The target was the RNA polymerase sigma-70 region 4 domain-containing protein from Desulfosporosinus.

Target sequence: MYDNNKIINAMEKCLNNSERTIFKARHGIESVPMTLEQLCSHFNISRDVLKSIESKVLRYLEQEEN

Starting antibody Fv, with each chain numbered sequentially: VH: QVQLVQSGAEVKKPGSSVKVSCKASGGIFRRFSISWVRQAPGQGLEWMGWIDIVFGRINYAQKFQGRVIITADESSNTAYMELNSLKSEDTAVYYCAKLQDFTPFDIDDDLDGLIDIWGQGTMVTVSS VL: DIVLTQTPLSLPVSLGDQASISCRSSQSLLSSDGNSALHWYLQKPGQSPKLLIYKASNRASGVPDRFSGSGSGTDFTLKISRVEAEDLGVYFCSQSLDYPISTFGAGTKLELK

The predicted pose of the binder on its target:
């Protein structure tokens, strides 16, 4: 379980602006978190796009551990 | 294959607390999401709450908000559910369950939010 | 909140019968991916629930083809073409549209006449 400051730093380092907006909305950063269905409809994205965004953050966090 | 093994049955008095453990084997525990679901004798299934271990997101059912604490310990691959201020109505079997979560490490994207692996259950009896 | 209503609550059968169980949702379970977020579980006596059908119609690994699911949106059906003794137990529908919240139907007990 990563601490919130590490998660925020990771998204800022490894995501572009549109990806950060989606990630923040999903995880309730500076907003009320969206459900998966709300997020996909609001941003007009697939679940695969969201999974790709979260994968980038997790890969960054795992690299920082090593 | 992932398995969830829960702690043993407990008998509790009203007003006390119980903490049920759920030890995972197989897979990568940090990537799991775990729900806690209970079943009173002869009754249906009731969702209590959920944890995303990687990102530390936790959601509680409103009915249990303020009484339930869900945690995870990555060093022991164990999730916990603690229920406080026990009442006789809390007599139930308590299950931990792994969701096929929206995790970036799971290739099967079609199963988001699906509960696929259940622990064996922990009977908690609350009686005077 | 999403409510799942199962009918019947008890379904007495003879072995070899066809069985049909209904689950109705208070809201559409149709996801933006085009699938319904409705799943079926079997709980045999003294056991934890086990996944049977996911996304309305997909059999989980190892589930016999005598089990089939159908429906979309709000109305769903689980069918067993020829009931066997190992099929006895309580069947639950569940929804994951509200993920991480899970909602369950009250259950349908499949039992011998």
């Amino acid at each position: 379980m990563y601490d919130n400051n590490k998660i925020i730093n990771a998204m800022e380092k490894c995501l572009n602006n549109s990806e950060r907006t989606i990630f923040k909305a999903r995880h309730g950063i500076e907003s009320v978190p969206m459900t998966l269905e709300q997020l996909c409809s609001h941003f007009n994205i697939s679940r695969d796009v969201l999974k790709s965004i979260e994968s980038k953050v997790l890969r960054y966090l795992e690299q920082e551990e090593n | 294959q992932v398995q969830l093994v829960q702690s043993g049955a407990e008998v509790k008095k009203p007003g006390s607390s119980v903490k049920v453990s759920c030890k995972a084997s197989g897979g990568i525990f940090r990537r799991f999401s775990i729900s806690w679901v209970r079943q009173a004798p002869g009754q249906g299934l009731e969702w209590m709450g959920w944890i995303d271990i990687v990102f530390g997101r936790i959601n509680y059912a409103q009915k249990f908000q303020g009484r339930v604490i869900i945690t995870a310990d990555e060093s022991s691959n164990t999730a916990y559910m603690e229920l406080n201020s026990l009442k006789s109505e809390d007599t139930a079997v308590y299950y931990c369950a792994k969701l096929q979560d929206f995790t970036p490490f799971d290739i099967d994207d079609d199963l988001d939010g699906l509960i696929d692996i259940w622990g064996q259950g922990t009977m908690v009896t609350v009686s005077s | 909140d999403i409510v799942l209503t199962q009918t019947p609550l008890s379904l007495p059968v003879s072995l070899g019968d066809q069985a049909s169980i209904s689950c109705r949702s208070s809201q559409s379970l149709l996801s933006s991916d085009g699938n319904s977020a409705l799943h079926w579980y079997l709980q045999k006596p003294g056991q934890s629930p086990k996944l049977l059908i996911y996304k309305a119609s997909n059999r989980a690994s190892g589930v016999p083809d005598r089990f089939s699911g159908s429906g979309s949106g709000t109305d769903f059906t689980l069918k067993i073409s020829r009931v066997e003794a190992e099929d006895l137990g309580v069947y639950f529908c569940s929804q994951s549209l509200d993920y991480p919240i899970s909602t369950f139907g009250a259950g349908t007990k499949l039992e011998l006449k």

Nothing was measured at the bench, and every structure and outcome described here is a computational prediction.

## Step 1: light Leu30

The swap light p.Leu30Phe enlarged a CDR-L1 residue that had no consistent contact with the target. The variant scored level with the starting design, which remained the baseline. Phenylalanine found no partner either, which probably explains why the extra bulk made no difference.

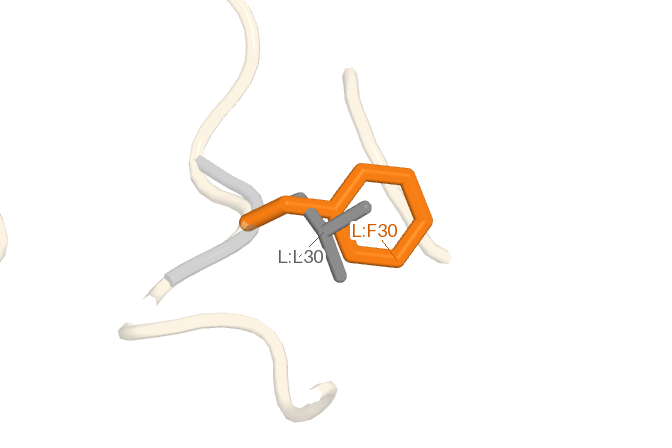
Light p.Leu30Phe, with the old binder laid onto the new pose, the old side chain gray and the new one orange; target residues, blue in close-ups, are too distant to be drawn. Only one of the repeated predictions is pictured each time, with dashes for its possible hydrogen bonds; the discussion ignores those that don't recur across predictions.

## Step 2: heavy Ile51

Heavy p.Ile51Ala shortened a CDR-H2 side chain that only grazed target Met1. Predicted affinity was lower, and the swap was dropped. The variant could not be placed reliably on the target, so its contacts were unknown. The isoleucine may have mattered more for supporting its own loop than for touching Met1.

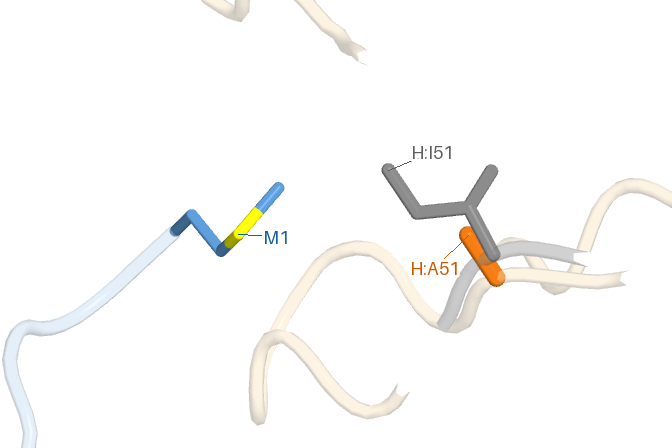
Heavy p.Ile51Ala, shown with target Met1.

## Step 3: heavy Arg57 and Asp108

Two swaps were combined in heavy p.Arg57Tyr/p.Asp108Arg. In CDR-H2, Arg57 had rested against target His27, near the similarly charged target Arg26, while Asp108 in CDR-H3 had brushed target Lys51. The pair underperformed the baseline in silico and was discarded. No dependable binding geometry emerged. A new positive charge near Lys51 or a poorly fitting ring at position 57 could have been responsible, but the two were not separated.

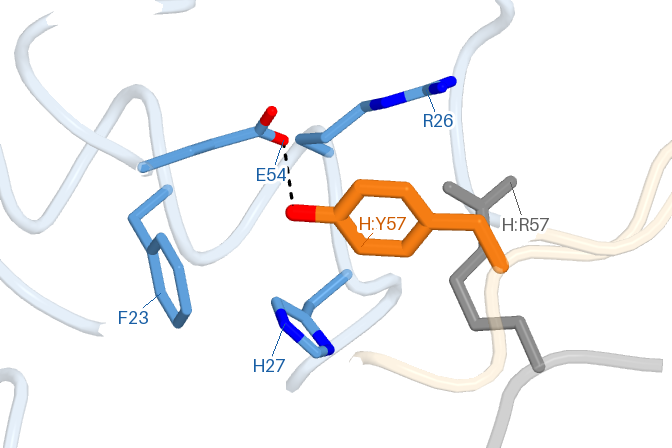
Heavy p.Arg57Tyr among target Phe23, Arg26, His27 and Glu54.

## Step 4: heavy Ile58 and light Pro100

Heavy p.Ile58Thr/light p.Pro100Asp altered residues in CDR-H2 and CDR-L3, neither of which had engaged the target steadily. This design scored above the baseline and replaced it. Light Asp100 formed a salt bridge with target Arg26, whereas heavy Thr58 stayed out of contact. Elsewhere, heavy Asp109 no longer lay close to the negative charge of target Asp48. The new charge pair was the most evident explanation, although neither swap was tested alone.

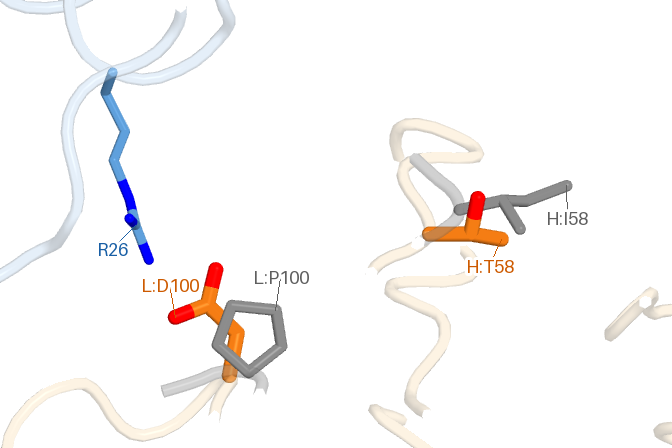
Heavy p.Ile58Thr/light p.Pro100Asp, shown with target Arg26.

## Step 5: heavy Phe102

Heavy p.Phe102Tyr added a hydroxyl to a CDR-H3 ring that lay against target Glu54. Predicted affinity was essentially unchanged, so phenylalanine stayed. The tyrosine only skimmed Glu54, while heavy Phe55 gained contact with target Leu58 and heavy Phe105 lost contact with target Arg59. These shifts may have offset one another.

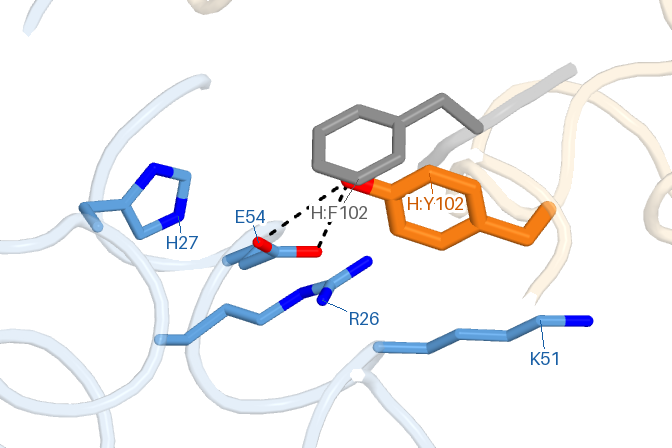
Heavy p.Phe102Tyr with target Arg26, His27, Lys51 and Glu54.

## Step 6: light Ala37

In CDR-L1, light p.Ala37Leu replaced a small residue that made no lasting target contact. The variant outperformed the baseline in silico and was carried forward. The leucine itself just reached target Arg47. Further away, heavy Arg57 now leaned on target Arg26 and hydrogen-bonded to the backbones of target Arg26 and Met34, while light Asp98 stopped packing against target Glu37. The benefit therefore seemed indirect, perhaps arising from a change in how the antibody sat on the target.

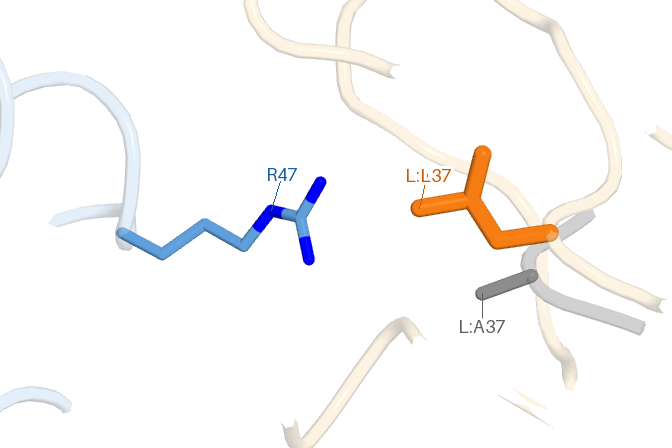
Light p.Ala37Leu with target Arg47, the old binder laid onto the new pose.

## Step 7: heavy Phe55 and Arg57

Heavy p.Phe55Arg/p.Arg57Tyr changed two contact residues in CDR-H2. Phe55 had nestled among target Phe23, His27, Glu54 and Val57, and Arg57 had touched target Arg26 and bonded to its backbone and that of Met34. Predicted affinity was far lower, and the baseline was retained. The modelled complex was too uncertain to yield contacts. Placing a charge in the largely hydrophobic site of Phe55 was plausibly costly, but Tyr57 had also been part of the unfavorable pair in step 3 and may have shared the blame.

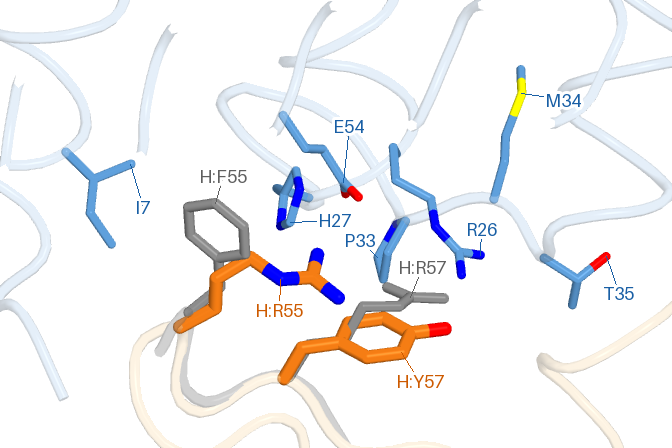
Heavy p.Phe55Arg/p.Arg57Tyr laid onto the earlier design's pose, with target Ile7, Arg26, His27, Pro33, Met34, Thr35 and Glu54.

## Step 8: heavy Arg57

The single swap heavy p.Arg57Thr removed the arginine that bonded to the backbones of target Arg26 and Met34 while lying close to the positive charge of Arg26. The resulting design scored far above the baseline and took its place. Threonine hydrogen-bonded to target His27 and fitted against both His27 and Pro33, although heavy Val54 lost touch with target Leu58. A short, neutral side chain probably relieved the repulsion between the arginines while still offering a polar contact.

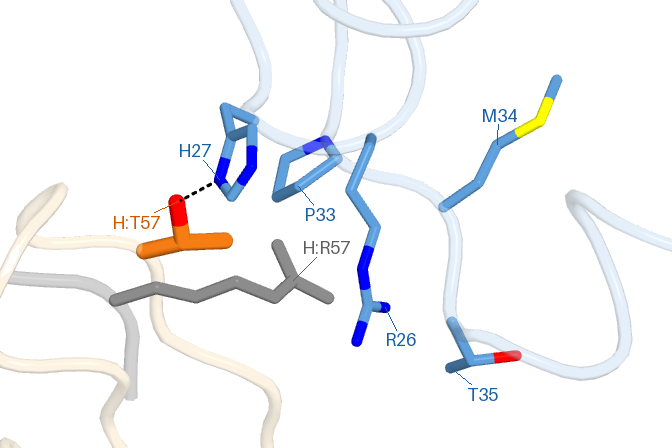
Heavy p.Arg57Thr with target Arg26, His27, Pro33, Met34 and Thr35.

## Step 9: light Tyr99

Light p.Tyr99Leu exchanged a CDR-L3 ring that spanned target Leu36 and Arg47 for a branched aliphatic group. It underperformed in silico, and tyrosine was kept. Leucine preserved the Leu36 contact but lost Arg47, and new contacts from heavy Val54 and Phe55 to target Leu58 did not make up the difference. The longer, flatter tyrosine was probably better suited to reaching both residues.

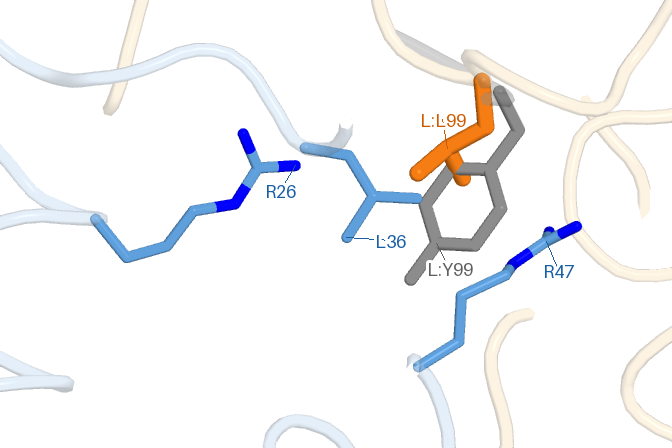
Light p.Tyr99Leu beside target Arg26, Leu36 and Arg47.

## Step 10: heavy Phe105

Heavy p.Phe105Leu altered a CDR-H3 residue that had touched target Leu58 in the starting design but no longer had a regular partner. The variant scored on a par with the baseline and was not adopted. Leucine likewise made no stable contact, suggesting that this position contributed little in the current arrangement.

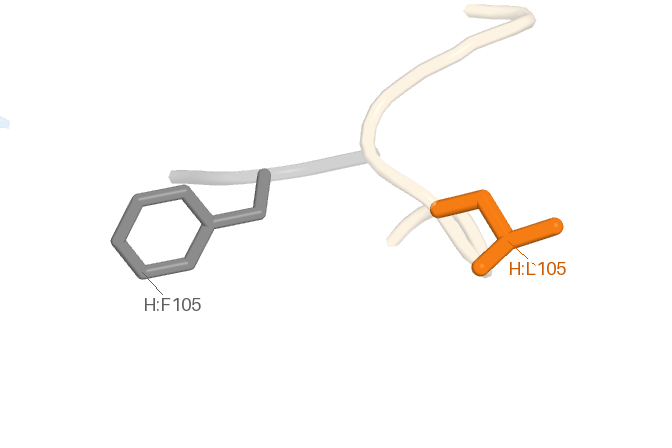
Heavy p.Phe105Leu, with the old binder laid onto the new pose and no target residue near enough to draw.

## Step 11: heavy Asp52

Heavy p.Asp52Ser removed a CDR-H2 carboxylate that sat near another on target Glu54. Predicted affinity stayed about the same, and the baseline stood. Serine ended the like-charge pairing but formed no steady contact of its own. Meanwhile, heavy Val54 and Phe55 gained target Leu58, and Phe55 lost target Ile7 and Val57. The repulsion may have been weak, or its relief may have been cancelled by the altered packing.

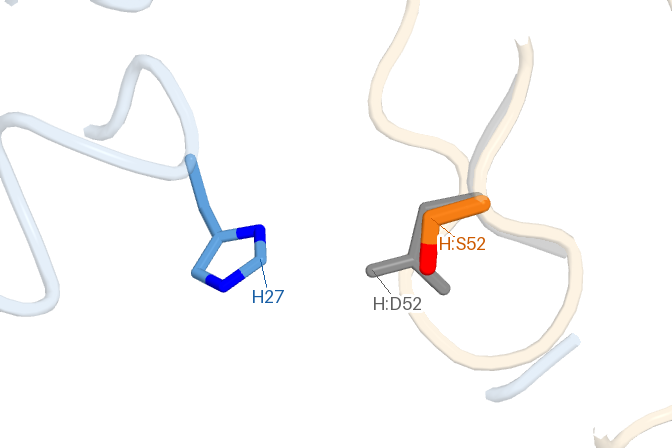
Heavy p.Asp52Ser, shown with target His27.

## Step 12: light Asp98

Light p.Asp98Glu lengthened an acidic CDR-L3 residue that touched target Glu37 and hydrogen-bonded to its backbone, despite their shared charge. Predicted affinity was higher, making this the new baseline. Glutamate remained against Glu37 but lost the hydrogen bond. Light Asp100 gained packing against target Arg26, and heavy Pro104 parted from target Leu58. A closer fit at Arg26 may have helped, but the contacts did not clearly explain the gain.

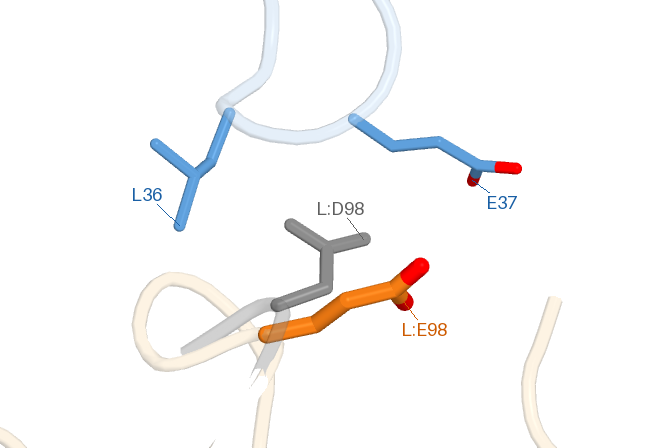
Light p.Asp98Glu beside target Leu36 and Glu37.

## Step 13: heavy Arg30 and Asp112

Heavy p.Arg30Tyr/p.Asp112Glu changed two charged residues. Arg30 in CDR-H1 had packed and hydrogen-bonded with target Tyr2 and formed a salt bridge with target Glu65. Asp112 in CDR-H3 had lain against target Lys51 and paired with its charge. The combination scored below the baseline and was set aside.

Tyr30 still touched Tyr2 and gained a hydrogen bond to target Glu62, but lost both polar interactions of the arginine. Glu112 kept the Lys51 bridge while approaching target Glu54, and heavy Asp109 again came near target Asp48. The lost salt bridge and the crowding of negative charges could each have contributed.

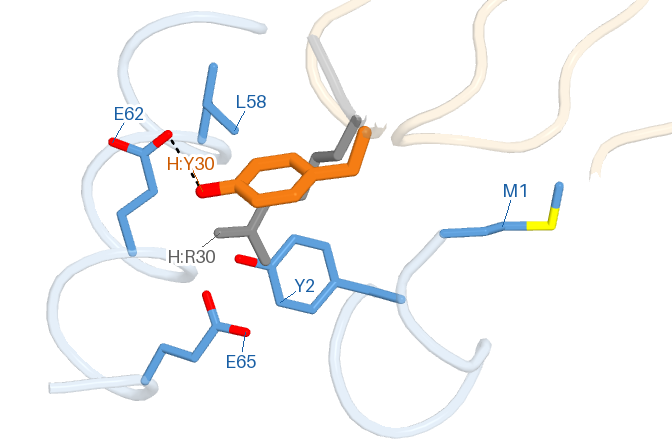
Heavy p.Arg30Tyr with target Met1, Tyr2, Leu58, Glu62 and Glu65.

## Step 14: heavy Thr57

Heavy p.Thr57Val put a methyl group in place of the hydroxyl on a residue that touched and hydrogen-bonded to target His27. The variant underperformed by a wide margin in silico, so threonine was retained. Valine kept the packing without the hydrogen bond. Elsewhere, heavy Asp109 lost its salt bridge to target Lys51, heavy Pro104 regained target Leu58, and the backbone of light Asp1 bonded to target Glu37. Because valine and threonine are both neutral and similar in shape, the result suggested that the hydroxyl mattered, beyond any relief of repulsion in step 8.

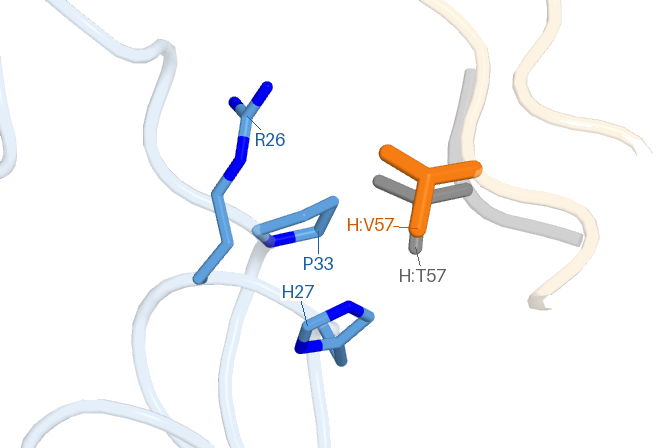
Heavy p.Thr57Val with target Arg26, His27 and Pro33.

## Step 15: light Tyr99

Light p.Tyr99Asn substituted a small amide for the ring lying across target Leu36 and Arg47. It scored far below the baseline and was rejected. Like leucine, asparagine held only Leu36. In addition, hydrogen bonds from the light Ser96 backbone to target Arg47 and from light Ser32 to target Asp48 disappeared, and heavy Asp109 drew near Asp48. This wider disruption may explain why asparagine cost more than leucine, despite some added heavy-chain packing.

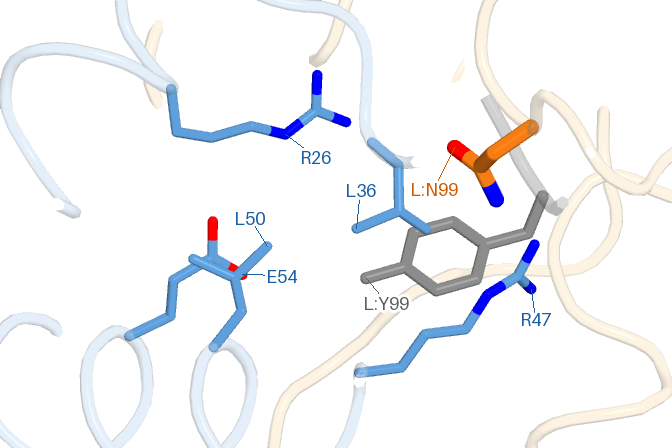
Light p.Tyr99Asn with target Arg26, Leu36, Arg47, Leu50 and Glu54.

## The resulting design

The best design was the baseline set in step 12, carrying heavy p.Arg57Thr/p.Ile58Thr and light p.Ala37Leu/p.Asp98Glu/p.Pro100Asp. Its interface was modelled with confidence, and its predicted affinity was far higher than that of the starting design.

Final sequence: VH: QVQLVQSGAEVKKPGSSVKVSCKASGGIFRRFSISWVRQAPGQGLEWMGWIDIVFGTTNYAQKFQGRVIITADESSNTAYMELNSLKSEDTAVYYCAKLQDFTPFDIDDDLDGLIDIWGQGTMVTVSS VL: DIVLTQTPLSLPVSLGDQASISCRSSQSLLSSDGNSLLHWYLQKPGQSPKLLIYKASNRASGVPDRFSGSGSGTDFTLKISRVEAEDLGVYFCSQSLEYDISTFGAGTKLELK

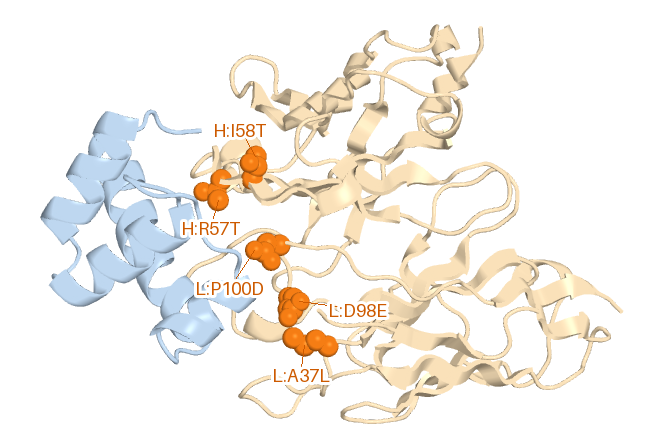
The final complex, with the target pale blue, the binder pale orange and side chains that differ from the start as orange spheres.

The predictions favored a small, neutral hydrogen-bonding residue at heavy 57, facing target His27, and a large aromatic at light 99, across target Leu36 and Arg47. Paired swaps gave less direct support for a hydrophobic ring at heavy 55, among target Ile7, Phe23 and Val57, an acid at light 100 opposite target Arg26, and arginine at heavy 30 by target Tyr2 and Glu65. In the final model, heavy Arg31 also paired with target Glu62, and heavy Asp109 and Asp112 with target Lys51. Leucine at light 37 and glutamate at light 98 were preferred for less evident reasons, whereas the swaps at light 30 and heavy 52, 102 and 105 made little difference.

The predictions disfavored arginine or valine at heavy 57, smaller residues at light 99 and alanine at heavy 51. More tentatively, they argued against tyrosine at heavy 57, a charge at heavy 55 and the loss of the salt bridge to target Glu65.